User: The target is a bacterial Nudix hydrolase domain-containing protein: MLLRVPIKHCKNCGTAVVYRIPDDGDTRERAICPACHTVHYENPLNVVGTIPVLGERVLLCKRNIEPRWGKWTLPAGFMELNETTAQGAARETDEEAGAEYEMEGLFAVISVVRVGQVHLFYRARLLSDKFDPGHETIEARLFTEEEIPWDEIAFRTVREALTHYFEDRRRGSFDRVHQLDIV

The starting minibinder is: SNYTKAEQRKIVDEFMAELERKFNAGELTWEDVLHKAEDFFDELKGVFGKALAESFLEYFTYRYDDLKWDGKSLSDLVDALRIVLERLAKQ

The predicted pose of the binder on its target:
Amino acid sequence: MLLRVPIKHCKNCGTAVVYRIPDDGDTRERAICPACHTVHYENPLNVVGTIPVLGERVLLCKRNIEPRWGKWTLPAGFMELNETTAQGAARETDEEAGAEYEMEGLFAVISVVRVGQVHLFYRARLLSDKFDPGHETIEARLFTEEEIPWDEIAFRTVREALTHYFEDRRRGSFDRVHQLDIV
Amino acid sequence: SNYTKAEQRKIVDEFMAELERKFNAGELTWEDVLHKAEDFFDELKGVFGKALAESFLEYFTYRYDDLKWDGKSLSDLVDALRIVLERLAKQ
């Protein structure tokens, strides 16, 4: 079951909505306005980010915001309208780390099923070890795999992305996109 | 766990009743709700087991993040915590 707060009021007219299966052949309950009959669809949010790497070291950002204040994460955030997934990943990397890099390719797509989120991580090749972290980042730092503070990683999605990244690195190839499910 | 289902539900219900009382009194911020939830989930390791408590706290932390992004209210955050805890209690 989805762990989301239901829609309460119609965006069109303000009337309290009801949840029912629409009469149009749909199979799922939708929030429906009983006054104006608007059907309100709910879709997953997209989180986009990068795995930025310089040689043997991955860039992590120490969080300066809640949740998980002071824990380590990859540069990532919610995708915005009017951008591609790669553009969003780049924007978040610029904002959080202020790094110099080249985007490489999509590395992982992670469904976080119960919370209604999809997380997408791109590989990025850092061009320098100079960072200018934004307000949401206390510190941007490079870690070898052995140095990664796994118990201080903020999110399971980040731990999964990093684990699979270094597995592929040891294998010597980034020839597939990882499809991962957190159910 | 040394707790029955009824005892588990009571523990969750009592926490939520007190949290909602403070919310209704205007005594909570977003960070207060988050920190109280983190503390409570730490206690819940003894009630539901470490793995389950940690998983459900993580679900709540993802919910905190996206509710803040969507500009939702503190009431929505309190509701989200109730939903997560009620689901945990049904495990």

Reply: All structures and binding outcomes here are computed predictions, not measurements.

User: With the start as the working design, is Val84Phe an upgrade for binding?

Reply: No, it's a large predicted downgrade. Binder Val84, in helix 4, rests against target Leu3, and with phenylalanine there is no reliable bound arrangement. The ring may be too big for the space valine occupies.

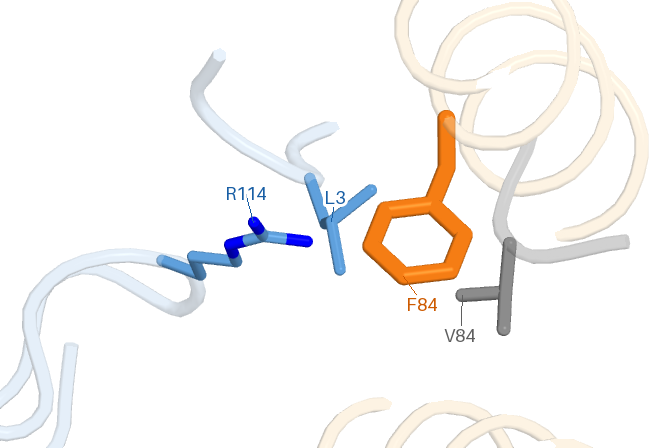
Val84Phe laid onto the earlier pose near target Leu3 and Arg114, with the old side chain gray, the new one orange and target residues blue. Each close-up shows one of several predicted models, with close polar atoms joined by dashes; the description keeps to bonds found in a majority of the models.

User: Is the Arg63Tyr variant a poorer binder than the working design?

Reply: Yes, it is predicted to be far poorer. Binder Arg63, in helix 3, hydrogen-bonds to the backbone of target Leu3 and lies against Val115 and the similarly charged Arg4. Tyrosine removes that charge, yet the binder can no longer be placed with confidence. A rigid ring perhaps fits badly where a flexible chain lay.

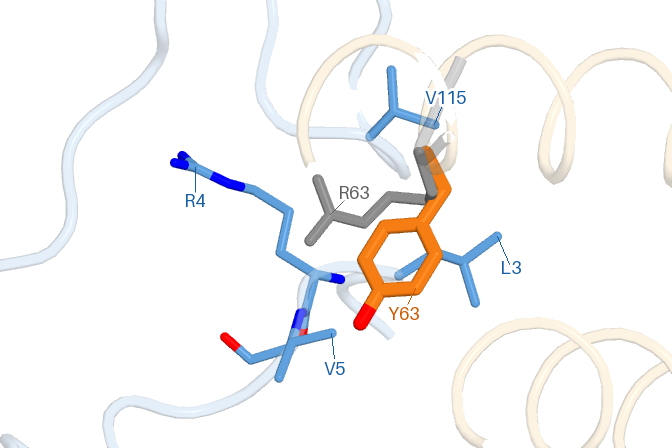
Arg63Tyr beside target Leu3, Arg4, Val5 and Val115.

User: Describe how the Asp70Gly variant binds compared with the working design.

Reply: It is expected to bind much more weakly. Binder Asp70 only grazes target Leu45, so that contact hardly explains why the variant has no dependable pose. Glycine's flexibility may destabilize this end of helix 3.

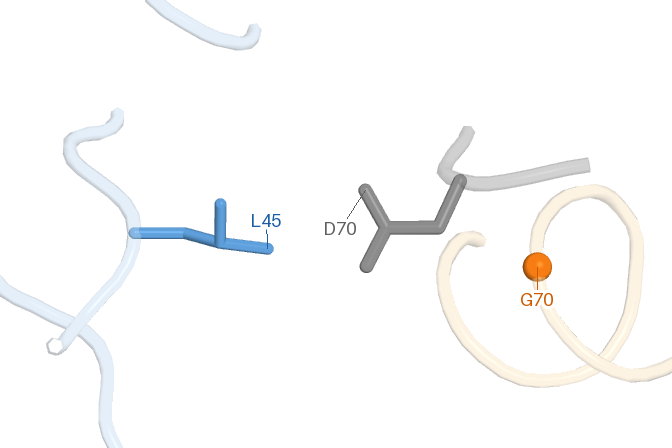
Asp70Gly laid onto the earlier pose, with target Leu45.

User: Is His35Ser+Arg63Lys an upgrade?

Reply: No, it's a steep downgrade in predicted binding. Binder His35 hydrogen-bonds to target Glu66, and binder Arg63 to the backbone of target Leu3. With both replaced, no convincing complex emerges. Serine may be too short and lysine lacks arginine's branched head, but neither substitution can be blamed individually.

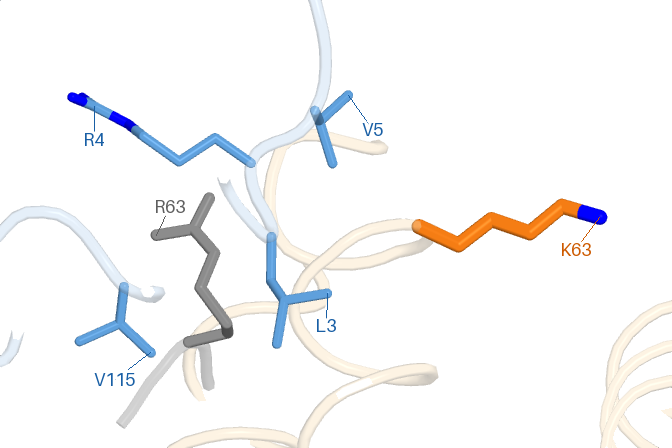
Arg63Lys laid onto the earlier pose near target Leu3, Arg4, Val5 and Val115.

User: Is the Asp70Gln variant a poorer binder?

Reply: No, it is predicted to be a better one, and it becomes the working design. Where the binder's aspartate only brushes target Leu45, glutamine packs against it. Being one carbon longer and uncharged probably helps it settle beside a hydrophobic side chain, and glutamine also suits a helix better than aspartate or glycine.

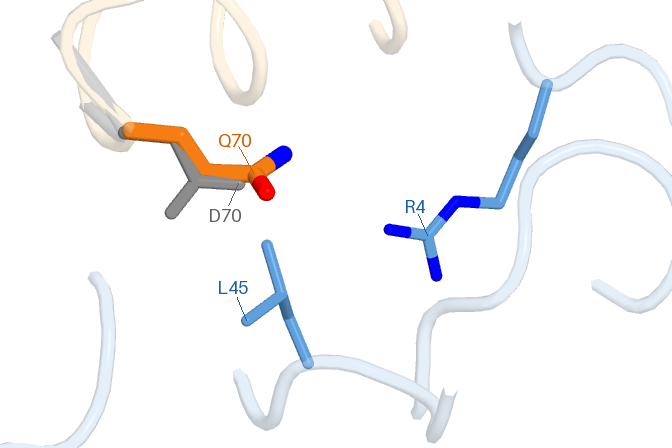
Asp70Gln with target Arg4 and Leu45.

User: How does Asp66Ala bind compared with this working design?

Reply: It is modelled to bind more tightly, and the substitution is carried forward. Binder Asp66 touches target Leu45 and Phe78 and hydrogen-bonds to Gln117, whereas alanine keeps only the Phe78 contact. Burying a charge beside hydrophobic residues may cost more than the hydrogen bond returns. Alanine's preference for helices could also help.

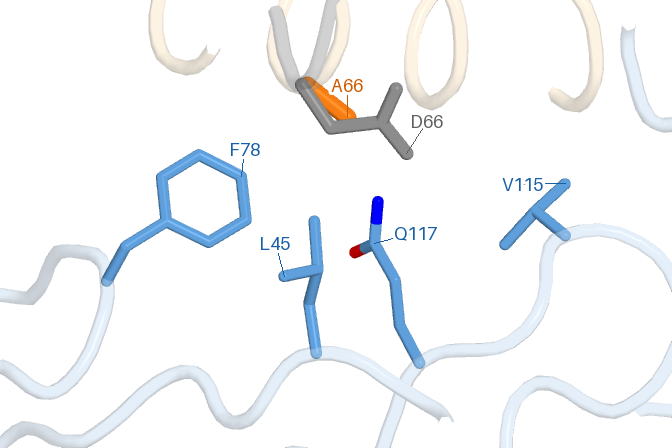
Asp66Ala among target Leu45, Phe78, Val115 and Gln117.

User: Is Gln70Trp an upgrade over the working design?

Reply: No, it's predicted to be a major downgrade. Binder Gln70 sits against target Leu45, while tryptophan leaves the binder's placement uncertain. A hydrophobic ring might seem a natural partner for leucine, but this one is probably too bulky for the site.

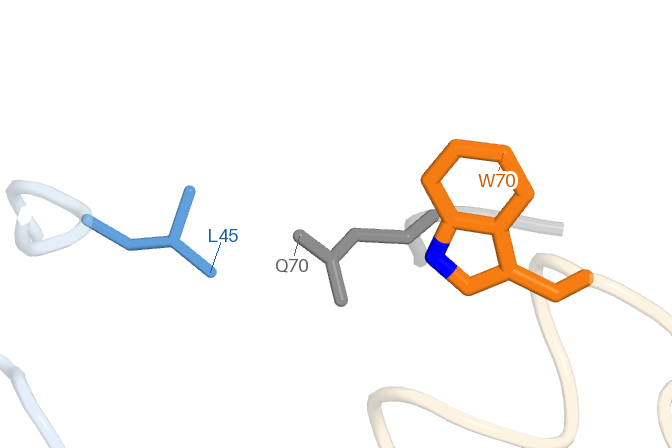
Gln70Trp laid onto the earlier pose beside target Leu45.

User: Is the Thr61Trp+Arg63Glu variant a poorer binder?

Reply: No, it is a better binder in the predictions, and both substitutions join the working design. Binder Trp61 keeps threonine's contacts with target Pro67 and Arg68 but not Phe155. Binder Glu63 gives up arginine's hydrogen bonds to the target backbone at Leu3 and Val115, bonding instead to the backbone of Val5 and lying against Arg4.

Elsewhere, binder Leu67 now meets target Val5, while binder Gln70 leaves target Leu45 and binder Arg87 loses its hydrogen bond to the backbone of target Met1. A negative charge plausibly suits target Arg4, and a broad ring suits target Pro67, but their contributions cannot be separated.

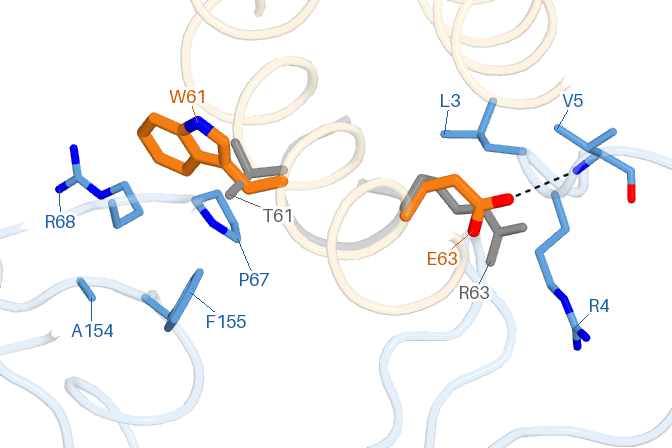
Thr61Trp+Arg63Glu with target Leu3, Arg4, Val5, Pro67, Arg68 and Phe155.

User: Describe how Glu58Asp+Arg87Asp binds by comparison.

Reply: It is expected to bind about as the working design does, so it is not kept. Binder Glu58 forms a salt bridge with target Arg159 and a hydrogen bond to the backbone of Arg156; the shorter aspartate loses both and only skims target Phe155 and Arg156. Meanwhile, binder Asp87 turns a like-charge pairing with target Arg114 into a salt bridge, still touching Met1 and Leu3. The gain and loss may cancel.

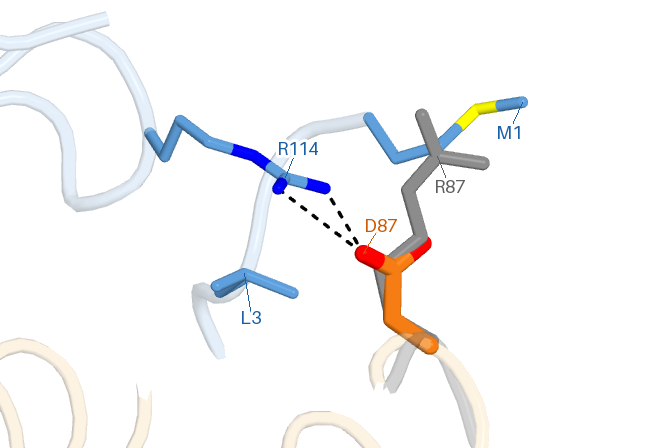
Arg87Asp with target Met1, Leu3 and Arg114.

User: Is Trp61Tyr+Glu63Ile an upgrade?

Reply: No, it's a predicted sideways move, and the working design stands. Binder Tyr61 covers target Pro67 and Arg68 as tryptophan does. Binder Ile63 trades glutamate's contacts with target Arg4 and Val5 for hydrophobic packing against Leu3 and Val115. Binder Arg87 regains its hydrogen bond to target Met1, while binder Glu58 and Leu67 lose packing. These look like two comparable ways to fit the same surface.

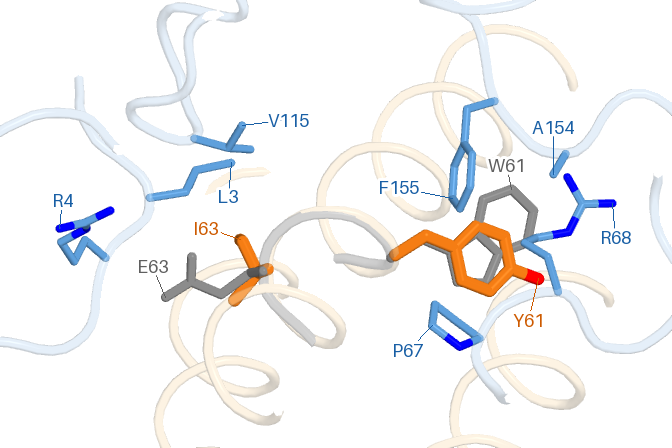
Trp61Tyr+Glu63Ile with target Leu3, Arg4, Pro67, Arg68 and Val115.

User: Is the Asp79Ala variant a poorer binder?

Reply: Yes, its predicted binding is far poorer. Binder Asp79, in helix 4, makes a salt bridge with target Lys8. Alanine has no consistent contact with the target, and the binder adopts a different pose, which suggests that this charge pair helps hold it in position.

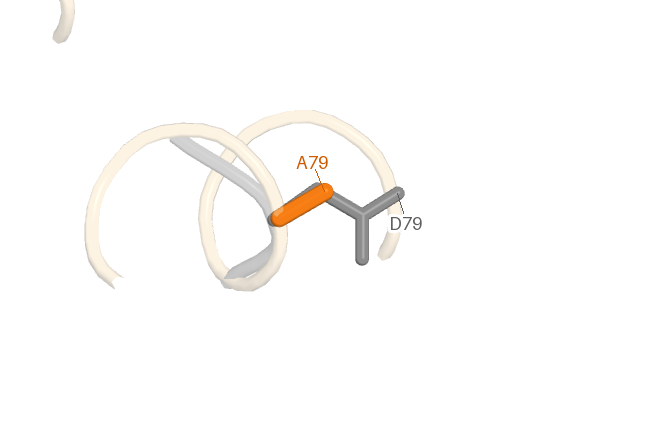
Asp79Ala with the old binder laid onto the new pose and no target residue near enough to draw.

User: How does Asp76Trp bind compared with the working design?

Reply: Its computed binding is about the same, and it is not adopted. Binder Asp76 also forms a salt bridge with target Lys8. Tryptophan instead lies against Lys8 and Val5 of the target, while binder Leu67 loses its own contact with Val5. The new packing may compensate, especially with binder Asp79 still available to pair with the lysine.

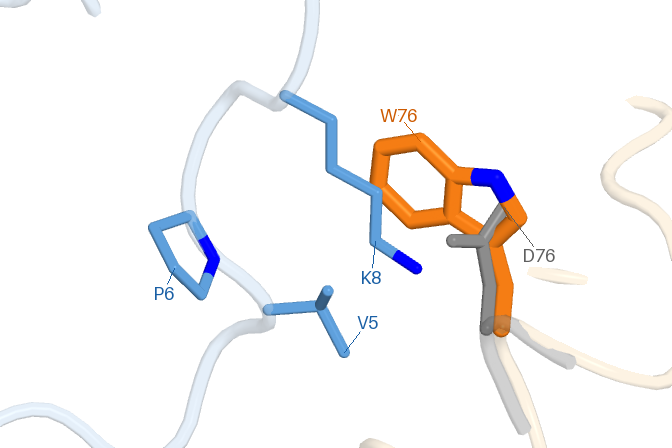
Asp76Trp beside target Val5, Pro6 and Lys8.

User: Is Glu63Pro an upgrade for binding?

Reply: No, the prediction is a severe downgrade. Binder Glu63 touches target Arg4 and hydrogen-bonds to the backbone of Val5, whereas the proline variant has no trustworthy pose. Proline cannot donate a helical hydrogen bond, so it probably distorts helix 3, which carries much of the interface.

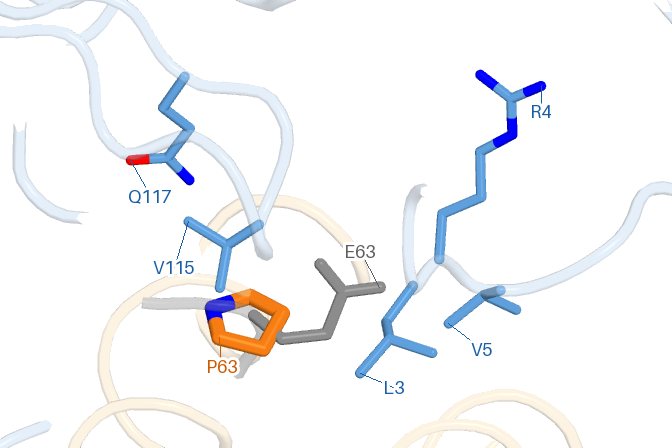
Glu63Pro near target Leu3, Arg4, Val5, Val115 and Gln117.

User: Is the Leu34Val variant a poorer binder?

Reply: No, it is modelled as an equivalent binder, and leucine stays. Binder Leu34, in helix 2, touches target Glu66 and Pro67. The shorter valine reaches only Glu66, and binder Glu31 loses its packing against that same target residue. These contacts seem to contribute little.

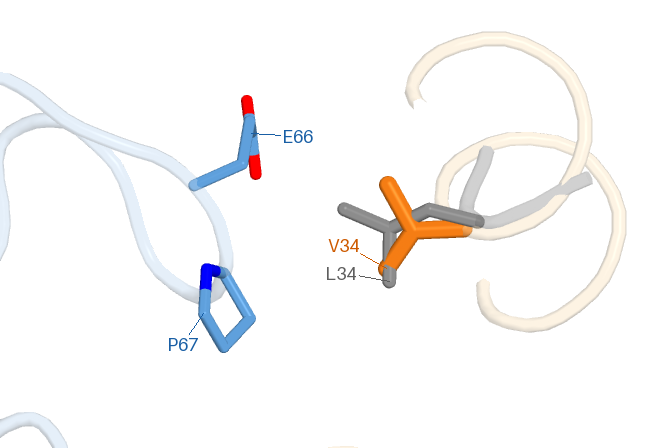
Leu34Val with target Glu66 and Pro67.

User: Describe how Glu63Phe+Tyr64Asn binds relative to the working design.

Reply: It is predicted to bind far more weakly. Binder Phe63 lies against target Leu3 and Arg4 but lacks glutamate's hydrogen bond to the Val5 backbone. Binder Tyr64 covers target Glu66 and Pro67, whereas asparagine scarcely reaches Pro67.

Target Glu66 also loses its backbone hydrogen bond from binder Lys68, and its packing with binder Glu31 gives way to a like-charge encounter. New contacts from binder Trp61 to target Phe155 and binder Trp69 to target Leu45 apparently do not compensate. Either substitution, or both, could be responsible.

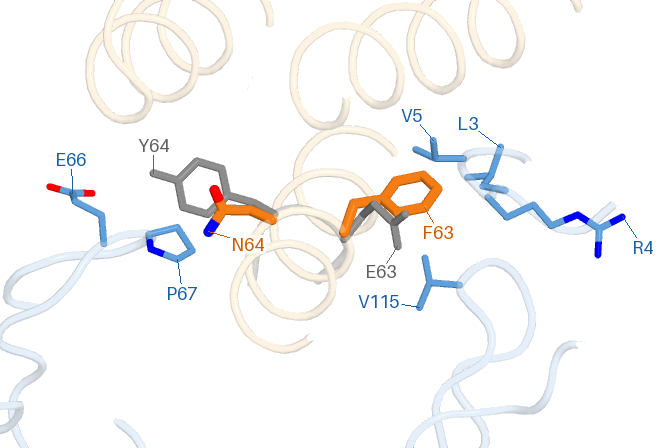
Glu63Phe+Tyr64Asn with target Leu3, Arg4, Val5, Glu66 and Pro67.

User: Is Tyr64Met an upgrade?

Reply: No, it's a sideways move in predicted binding, so tyrosine remains. Binder Met64 keeps the contact with target Pro67 but not Glu66. Binder Asp65 gains a salt bridge with the target's Arg63, while binder Glu31 again swaps packing for like-charge proximity to target Glu66. A sizeable hydrophobic side chain may be enough here, with or without a ring.

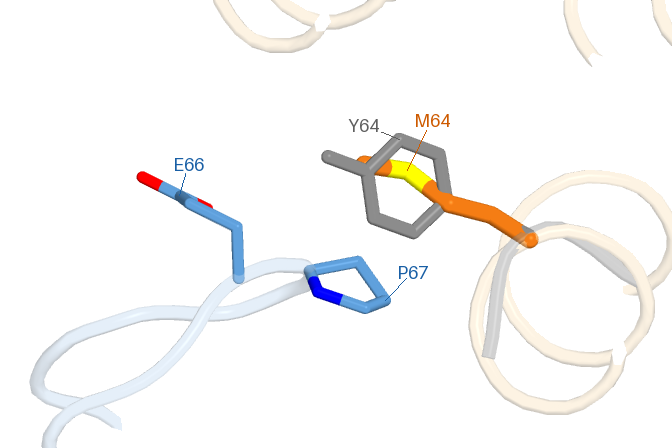
Tyr64Met beside target Glu66 and Pro67.

User: Is the Lys68Ala variant a poorer binder?

Reply: No, it is expected to be equivalent, and the working design is unchanged. Binder Lys68 hydrogen-bonds to the backbone of target Glu66, while alanine makes no lasting contact. A bond from a flexible lysine may be worth little when water can take its place.

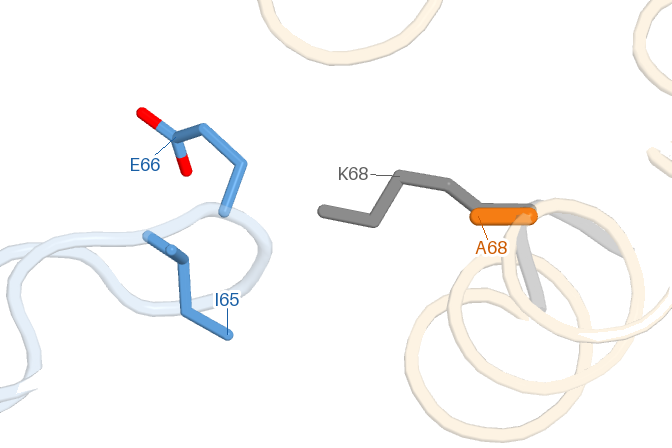
Lys68Ala near target Ile65 and Glu66.

User: How does Tyr62Trp+Ile83His bind compared with the working design?

Reply: Its modelled binding is much weaker. Binder Tyr62 nestles among target Val112, Val115, His119, Phe155 and Thr157, hydrogen-bonding to Thr157 and, through its own backbone, to Gln117. Tryptophan keeps the packing and adds target Pro67, but loses those hydrogen bonds.

Binder Ile83 rests on target Leu3 and Val5, where the more polar histidine finds no stable contact. Binder Glu31 and Leu67 also lose their packing. The missing hydrogen bonds and the lost hydrophobic contact are both plausible causes, and this pair does not distinguish them.

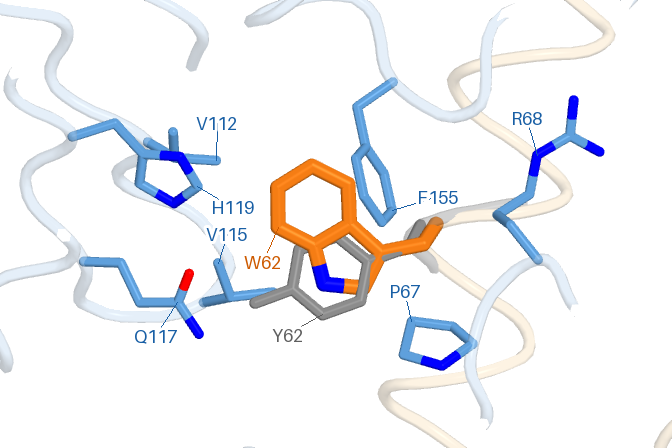
Tyr62Trp with the old binder laid onto the new pose, among target Pro67, Val112, Val115, Gln117, His119 and Phe155.

User: Which design is best overall, and what does this target want from a binder?

Reply: The best carries Thr61Trp+Arg63Glu+Asp66Ala+Asp70Gln. It is predicted to bind far better than the start, with a confidently modelled interface.

Its sequence is: SNYTKAEQRKIVDEFMAELERKFNAGELTWEDVLHKAEDFFDELKGVFGKALAESFLEYFWYEYDALKWQGKSLSDLVDALRIVLERLAKQ

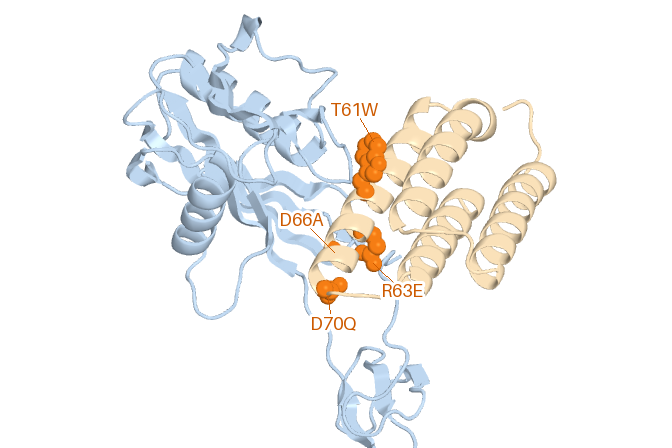
The whole final complex, with the target pale blue, the binder pale orange and side chains that differ from the start as orange spheres.

The predictions favor an intact helix 3 as the main binding surface. Near target Leu45 and Phe78, they prefer uncharged, helix-friendly binder residues: a small alanine at 66 and a medium-sized glutamine at 70. They also favor an aromatic ring at binder position 61, against target Pro67 and Arg68, with a suitable partner at 63. Tryptophan with glutamate and tyrosine with isoleucine fare alike, though only as pairs is there evidence for them.

On helix 4, the predictions favor an acid at 79 facing target Lys8, and a compact valine at 84. Binder Tyr62 with its hydrogen bonds, hydrophobic Ile83 and a sizeable side chain at 64 also look worth keeping, although the losses there come from paired substitutions. Binder positions 34, 68 and 76 appear more forgiving.

The changes to avoid in the binder, by these predictions, are proline or tyrosine at 63, glycine or tryptophan at 70, phenylalanine at 84, and removal of the charge at 79.